Editing a nanobody against an Acinetobacter plasmid stabilization system protein

Target sequence: MKVIFTKQAENDLEQIADFIALDNPIRALSFIKELEQKSLAIADMPKAFPIVSELPELNIRRRVYQNYSIFFCIEVEGIFIVRILNSTMNYTALFES

Starting nanobody (VHH): QVQLQESGGGSVQAGGSLTLSCAASGYSISQAVMGWFRQAPGKENEGVAAIAGPREIITYADSVKGRFTISRDNAKDTVYLRMNSLKPEDTAIYYCASLRRKHTPPNLLTYWGQGTQVTVSS

Folding the sequences together gives this model.
């Protein structure tokens, strides 16, 4: 099963990378690699990660890594990474629009 | 296709110097974060140096400060690691790494080279 990053998830990763690289470019490289690897590894057991209970009708699941949440859904074509957001963010408002 | 190709590795005596090169193809490095990582046998991968464009923010691992210099040539899309005063503990496979945007699937932001061996004998 393949993992597909949406354009919005790519933009999320780019923003995280830019933020870290302002003062620690070594960490920007290593942390984005970690996030990408955690996203790719979802395909090993995608249903092991819980559905976001606040938005059950969307069937969006969440994997937590450090201060970030990787939001994804399972489709016929593969696993779509839809957002990668800081875990403290009020993400339900982003999905309700 | 994005590709990173390292060169310049080899064997030297302690106190010697080497310069590693990493040529990027398929994209411009001027806006990228470019870096060097290394992995010694039995150790975890560690960051060595990185340069972030366009403001050229540079960081070094503490273990290499004052001995190693990262630089880049945006016209050649090449990043360099000048390594002076080499020690046996610098022995490792050195990997070039890049953060860049790719617009076609698979859409990974990070790219890594195949690695080049550096061996420093006492």
């Amino acid at each position: 099963m393949k993992v597909i990053f949406t354009k919005q998830a790519e933009n999320d990763l780019e923003q995280i990378a830019d933020f870290i690289a302002l003062d620690n470019p070594i960490r920007a490289l290593s942390f984005i690699k970690e996030l990408e690897q955690k996203s790719l590894a979802i395909a090993d057991m995608p249903k092991a990660f819980p559905i976001v209970s606040e938005l059950p009708e969307l069937n969006i699941r969440r994997r937590v890594y450090q201060n970030y949440s990787i939001f994804f859904c399972i489709e016929v074509e593969g696993i779509f990474i839809v957002r990668i957001l800081n875990s403290t963010m009020n993400y339900t408002a982003l999905f309700e629009s | 296709q994005v590709q990173l190709q390292e060169s310049g590795g080899g064997s030297v005596q302690a106190g010697g110097s080497l310069t590693l090169s990493c040529a990027a193809s398929g994209y411009s490095i001027s806006q990228a974060v470019m870096g060097w990582f290394r992995q010694a046998p039995g150790k975890e991968n560690e960051g060595v140096a990185a340069i972030a464009g366009p403001r050229e923010i540079i960081t070094y691992a503490d273990s290499v400060k004052g001995r190693f210099t990262i630089s880049r040539d945006n016209a050649k899309d090449t990043v360099y690691l000048r390594m002076n005063s080499l020690k046996p503990e610098d022995t490792a496979i050195y990997y070039c790494a890049s953060l860049r945007r790719k617009h076609t699937p698979p859409n990974l932001l990070t790219y890594w080279g195949q690695g080049t061996q550096v061996t420093v004998s006492s």

The site was a largely helical surface of the target, where hydrophobic residues such as Leu13, Pro25, Ile26, Leu29 and Ile32 lay alongside the acidic Glu10, Glu14, Asp18 and Glu36. Residues are numbered sequentially along each chain, without an antibody numbering scheme. All structures and outcomes were computed predictions, and nothing was measured in a laboratory. The starting nanobody served as the first lead.

1. Lys102Ala/Thr110Ser, both in CDR3, gave a better predicted binder than the start and became the current lead. Lys102 had only grazed target Glu10, and alanine made no lasting contact. Ser110, lacking threonine's methyl group, stopped packing against target Ile32 and Glu36 but kept the hydrogen bonds to Glu36. The contacts did not explain the gain.

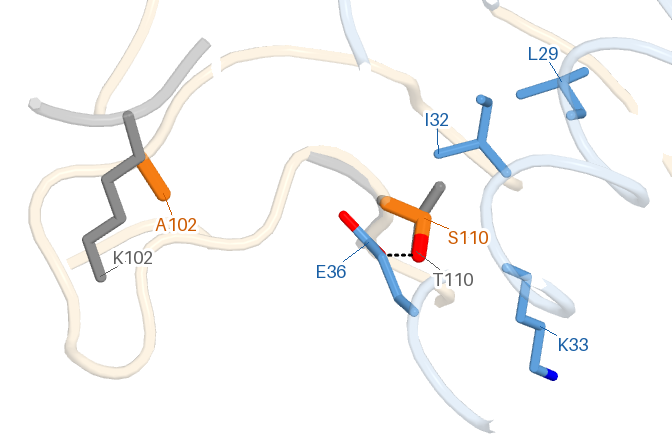
Thr110Ser/Lys102Ala, with old side chains gray, new ones orange, and target Leu29, Ile32, Lys33 and Glu36 blue. Only one of the repeated predictions is pictured each time, with dashes for its possible hydrogen bonds; the discussion ignores those that don't recur across predictions.

2. Ala52Gly/Pro106Gly/Leu108Met was a better predicted binder and was carried forward. In CDR2, Gly52 gave up alanine's packing against target Pro25, while nearby Pro54 settled onto target Asp18, Ala21 and Leu22. In CDR3, Gly106 brushed target Glu10, and the longer Met108 reached target Leu40. Removing a methyl group may have let CDR2 sit closer, though no edit was tested alone.

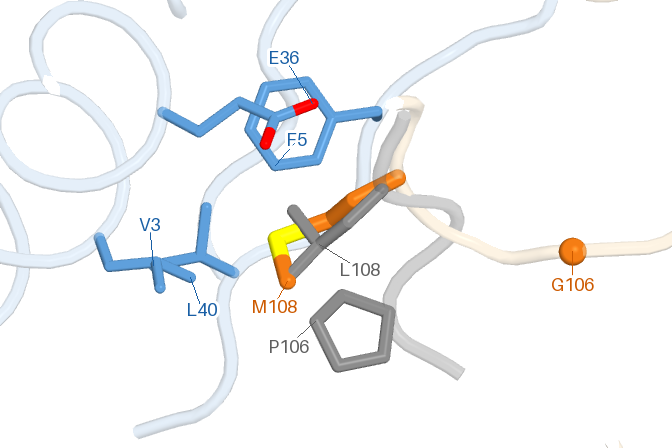
Leu108Met/Pro106Gly with target Val3, Phe5, Glu36 and Leu40.

3. Gly53Tyr/Asn107Ser/Leu109Arg produced a poorer predicted binder than the current lead. Arg109 kept the backbone hydrogen bond to target Glu36 but lost leucine's packing against target Glu10, Leu13 and Glu14, suggesting that this spot preferred a hydrophobic group despite the surrounding acids. Positions 53 and 107 remained marginal, and the binder's Pro54 lost its packing.

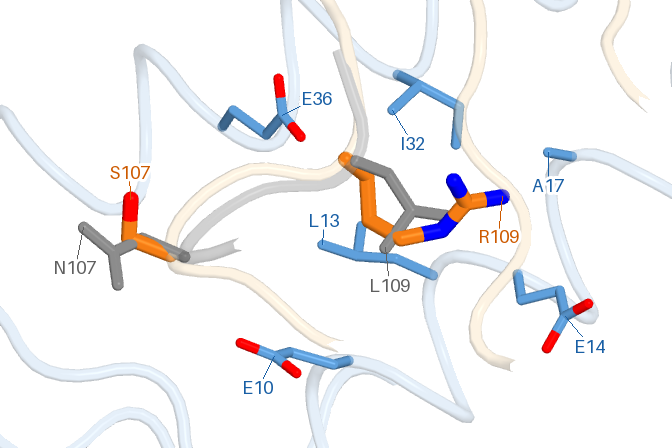
Leu109Arg/Asn107Ser with target Glu10, Leu13, Glu14 and Glu36.

4. With Gly52Ala/Gly106Arg/Ser110Asn, the design was a far poorer predicted binder. Ala52 again rested on target Pro25, and the binder's Pro54 again lacked its contacts. Arg106 found no stable partner. Asn110 lost serine's hydrogen bonds to target Glu36, perhaps because the larger amide could not fit where the hydroxyl had.

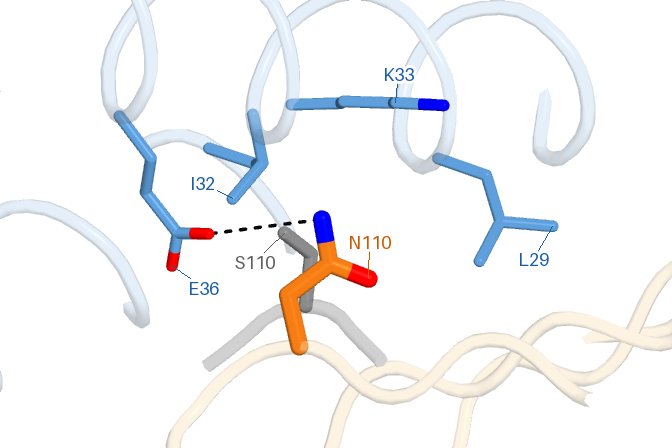
Ser110Asn with target Leu29, Ile32, Lys33 and Glu36.

5. The CDR3 pair Leu99Met/Arg101Tyr made a poorer predicted binder. Met99 retained leucine's packing against target Ala28, Leu29 and Ile32 and added Ala17. Tyr101 still lay against target Glu14 but, being uncharged, could not replace arginine's salt bridges to Glu14 and Asp18. The binder's Arg100 also lost its bridge to target Glu10, so lost charge pairing plausibly outweighed the added packing.

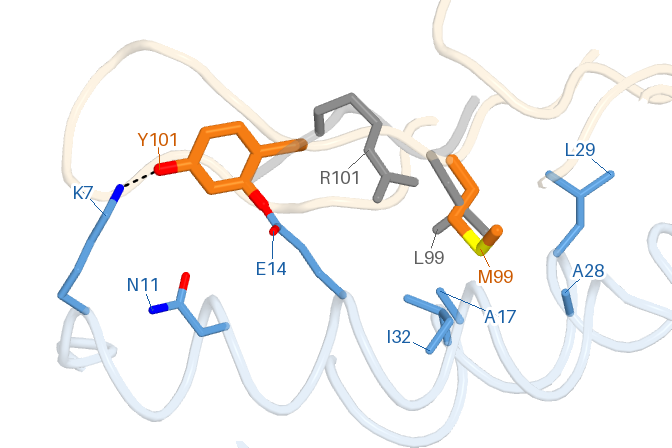
Leu99Met/Arg101Tyr with target Glu14, Ala17, Ala28, Leu29 and Ile32.

6. Val33Leu/Ala50Trp/Met108Asn yielded a far poorer predicted binder, and the complex could not be modelled reliably. In the current lead, Val33 of CDR1 and Ala50 of CDR2 together covered target Pro25, Ile26 and Leu29, while Met108 lay against target Phe5, Glu36 and Leu40. Crowding at the first patch or a polar amide at the second could have been responsible.

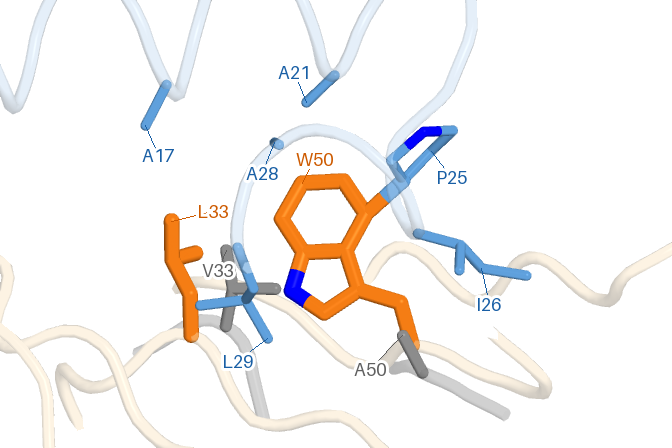
Ala50Trp/Val33Leu with target Ala21, Pro25, Ile26 and Leu29.

7. Ala50Met/Thr59Lys was a far poorer predicted binder. Both new side chains met target Pro25 and Ile26, as the old ones had. However, the binder's Val33 parted from target Pro25, and its Pro54 from target Asp18 and Ala21. The longer side chains may have propped their neighbours away from the surface.

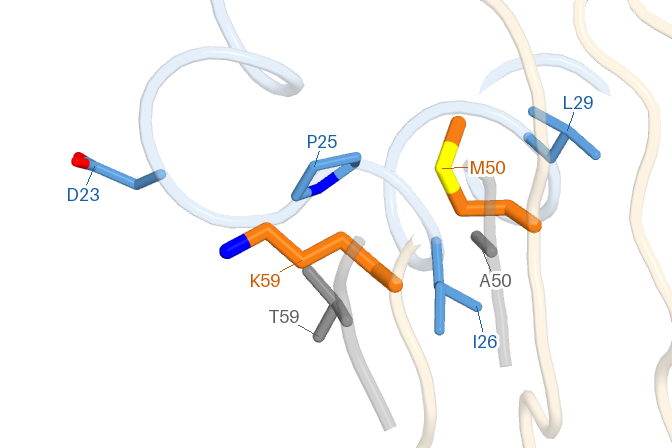
Ala50Met/Thr59Lys with target Asp23, Pro25, Ile26 and Leu29.

8. From Ser98Thr/Leu109Trp/Ser110Leu came a far poorer predicted binder. Position 98 still only skimmed target Leu29. The bulky Trp109 exchanged target Glu14 for Phe5, which the binder's Met108 no longer covered. Leu110 leaned on target Leu29 and Lys33 but made no hydrogen bond to Glu36, probably an unfavorable trade.

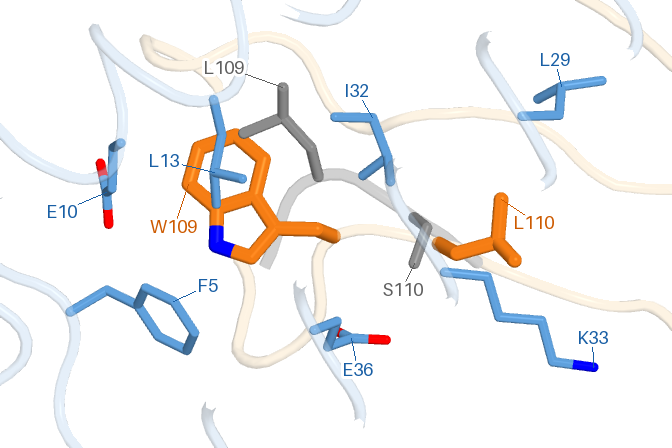
Leu109Trp/Ser110Leu with target Phe5, Leu13, Leu29, Lys33 and Glu36.

9. Thr104Trp/Pro105His/Leu109Ile gave a better predicted binder, which became the current lead. Thr104 and Pro105 had made no lasting contact. Trp104 now spread its ring over target Lys7, Gln8 and Asn11, and the binder's backbone from 103 to 106 hydrogen-bonded to target Glu10. Replacing proline freed a backbone NH, which may have helped the loop cradle this carboxylate. Ile109 kept target Leu13 and Glu14 and exchanged Glu10 for Ile32, while Ser110 now held target Glu36 by its backbone alone. The edits' contributions could not be separated.

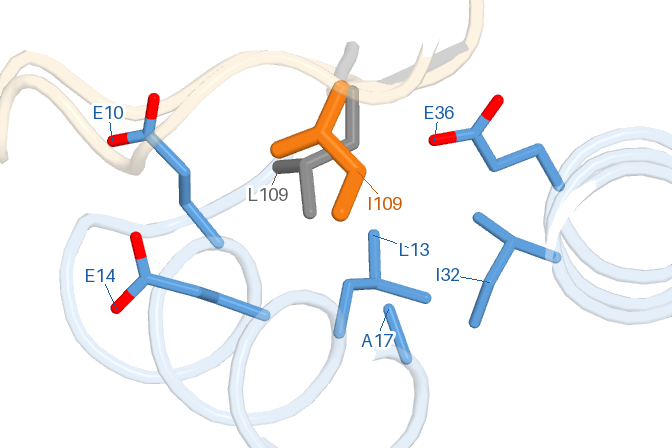
Leu109Ile with target Glu10, Leu13, Glu14, Ile32 and Glu36.

10. Pro54Gly/Trp104Thr was a poorer predicted binder than this new lead. Glycine lost proline's contacts with target Asp18, Ala21 and Leu22, and the binder's Arg55 lost its salt bridge to target Asp23. Thr104 offered a backbone hydrogen bond to target Lys7 but none of tryptophan's packing. Removing either ring could have explained the decline.

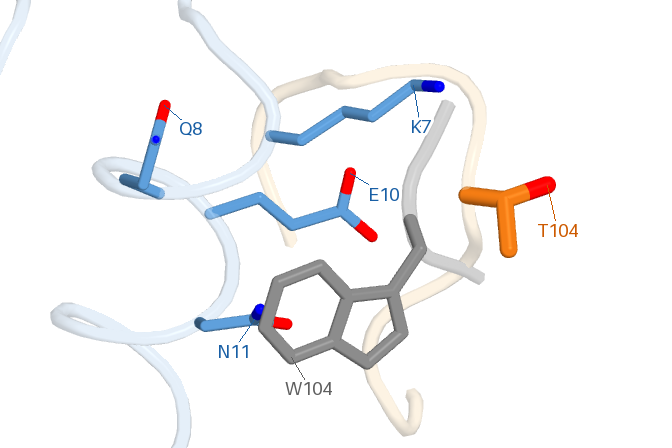
Trp104Thr with target Lys7, Gln8, Glu10 and Asn11.

11. Gly52Arg/Ala97Thr resulted in a far poorer predicted binder. Both turned glancing contacts into packing, Arg52 against target Ala21 and Pro25, and Thr97, at the base of CDR3, against target Leu29. Yet the binder's Pro54 lost its packing, as it had with Ala52, suggesting that a side chain at 52 obstructed the seating of CDR2.

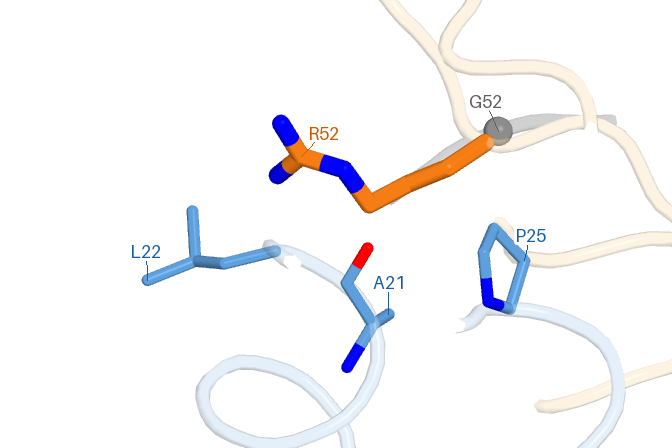
Gly52Arg with target Ala21, Leu22 and Pro25.

12. The design carrying Val33Ile/Arg55Leu/Ser110Thr was a poorer predicted binder. Ile33 kept valine's partners, and Thr110 added packing against target Ile32 and Glu36 and a side-chain hydrogen bond to the latter. Leu55 still touched target Leu22 but could not form arginine's salt bridge with Asp23, a possible cause of the decline.

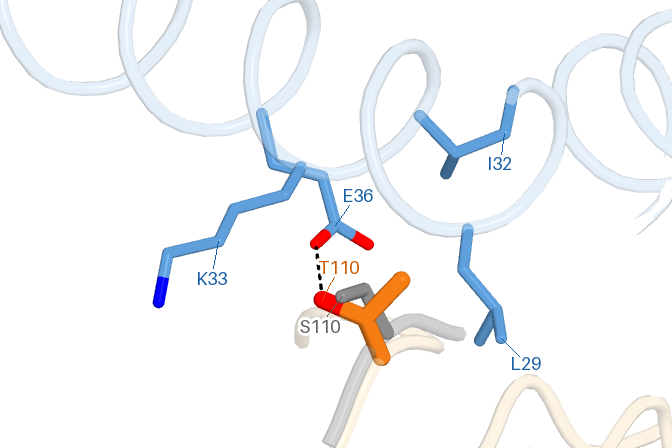
Ser110Thr with target Leu29, Ile32, Lys33 and Glu36.

13. Ala50Glu/Arg100Tyr/Gly106Ala made a far poorer predicted binder, with no dependable placement on the target. Judging from the old contacts, Glu50 would have set a charge against the hydrophobic target Pro25 and Ile26. Tyr100 could not keep the salt bridge to target Glu10, and Ala106 may have strained the backbone that held the same acid.

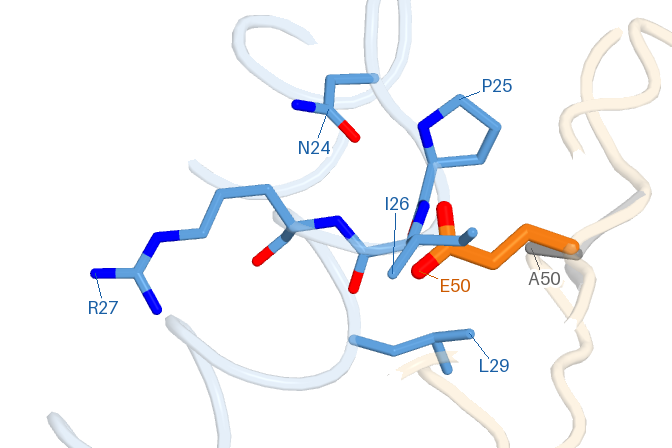
Ala50Glu, laid onto the current lead's pose, with target Pro25, Ile26, Arg27 and Leu29.

14. With Gly35Ala/His103Gln/Asn107Pro, the nanobody was a far poorer predicted binder. Positions 35, in CDR1, and 107 stayed marginal. Target Glu10, however, lost its bonds to binder residues 100, 103 and 104, and Trp104 slipped off target Lys7. Proline's restricted backbone might have reshaped CDR3, although the other edits could also have contributed.

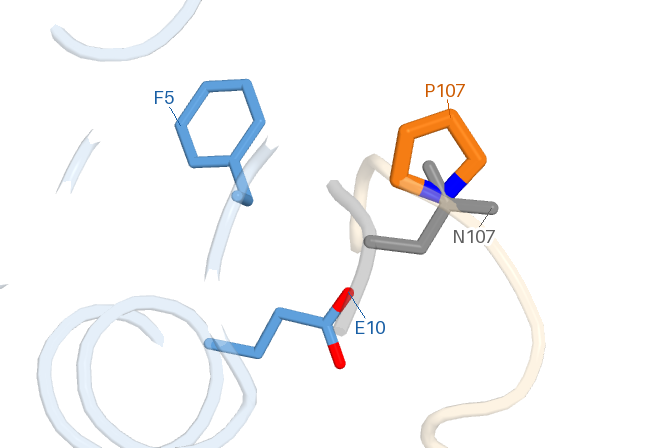
Asn107Pro with target Phe5 and Glu10.

15. Ala97Leu/Trp104Gln/Asn107Ile gave a far poorer predicted binder. Leu97 gained packing against target Leu29, and Ile107 remained peripheral. Gln104 kept none of tryptophan's contacts, while the binder's Arg100, His103 and His105 released target Glu10. The aromatic ring may therefore have helped position the whole loop.

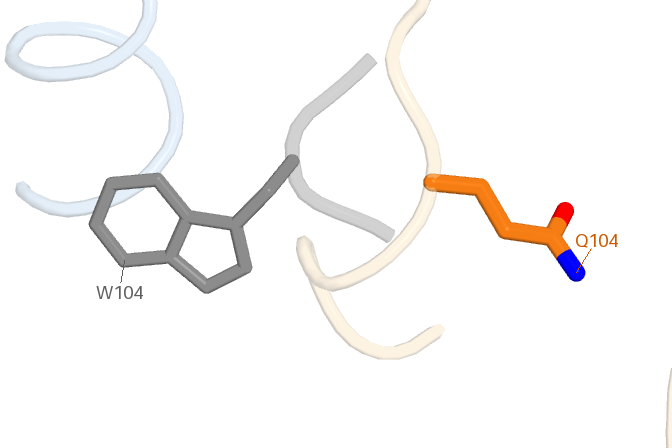
Trp104Gln, with the old binder laid onto the new pose and no target residue drawn.

16. Val33Tyr/Gly53Met produced a poorer predicted binder. Tyr33 left valine's partners, target Pro25 and Leu29, for Ala17, Asp18 and Ala21, hydrogen-bonding to Asp18. Met53 lost glycine's light touch on target Ala21, and the binder's Pro54 lost its packing. Either larger side chain could have displaced that proline.

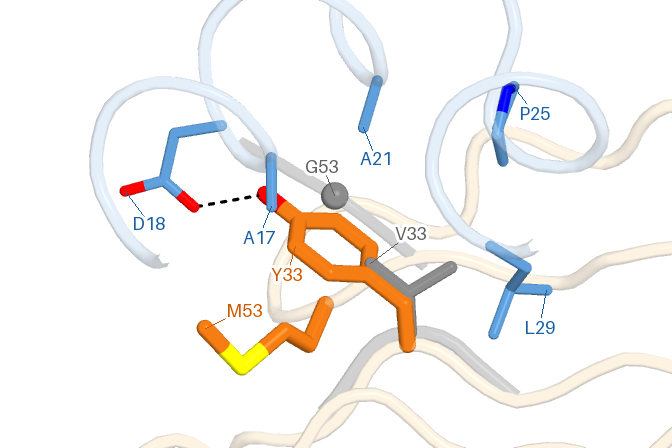
Val33Tyr/Gly53Met with target Ala17, Asp18, Ala21, Pro25 and Leu29.

17. Ser98Asp/His105Tyr was a far poorer predicted binder, and its position on the target was uncertain. Ser98 had bordered target Leu29, and the backbone of His105 had bonded to target Glu10. A carboxylate beside leucine might have been costly to bury, or tyrosine might have disturbed the loop, but there were no new contacts to distinguish these explanations.

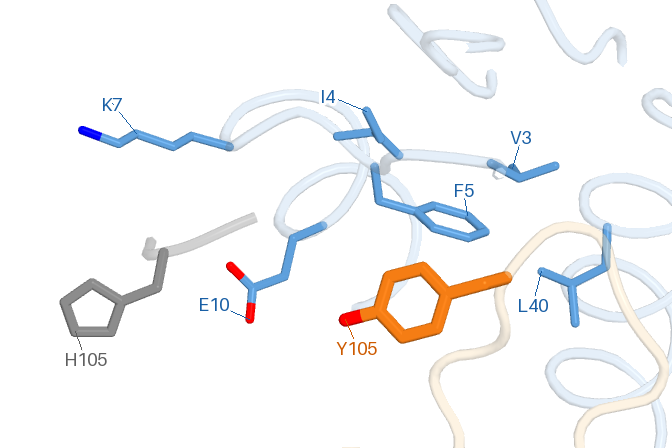
His105Tyr, laid onto the current lead's pose, with target Phe5, Lys7, Glu10 and Leu40.

Design 9 was the best overall and a far better predicted binder than the start, with a confidently modelled interface. It carried Ala52Gly/Lys102Ala/Thr104Trp/Pro105His/Pro106Gly/Leu108Met/Leu109Ile/Thr110Ser.

Final sequence: QVQLQESGGGSVQAGGSLTLSCAASGYSISQAVMGWFRQAPGKENEGVAAIGGPREIITYADSVKGRFTISRDNAKDTVYLRMNSLKPEDTAIYYCASLRRAHWHGNMISYWGQGTQVTVSS

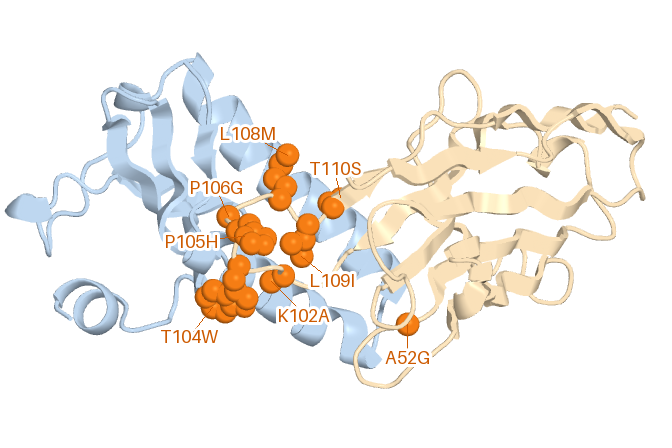
The whole final complex, with the target pale blue, the binder pale orange and side chains that differ from the start as orange spheres.

Because edits always came in groups, the preferences at single positions remained inferences. The predictions favored compact hydrophobic side chains over target Pro25, Ile26 and Leu29, namely the binder's Val33 and Ala50, supported by Phe37 and Leu99. In CDR2, they favored glycines at 52 and 53, with Pro54 resting on target Asp18, Ala21 and Leu22.

The target's acids were best matched by arginines at binder positions 55, 100 and 101, by the CDR3 backbone around target Glu10, and by a small serine at 110 bonded to target Glu36. The favored CDR3 also placed an aromatic Trp104 on target Lys7, Gln8 and Asn11, and aliphatic side chains at 108 and 109 on target Phe5, Leu13, Ile32 and Leu40.

The predictions argued against bulk or charge at binder position 50, side chains at 52 or 53, arginine or tryptophan at 109, and larger residues at 110. Added contact at one position generally did not pay when it came with the loss of a salt bridge or the unseating of a loop.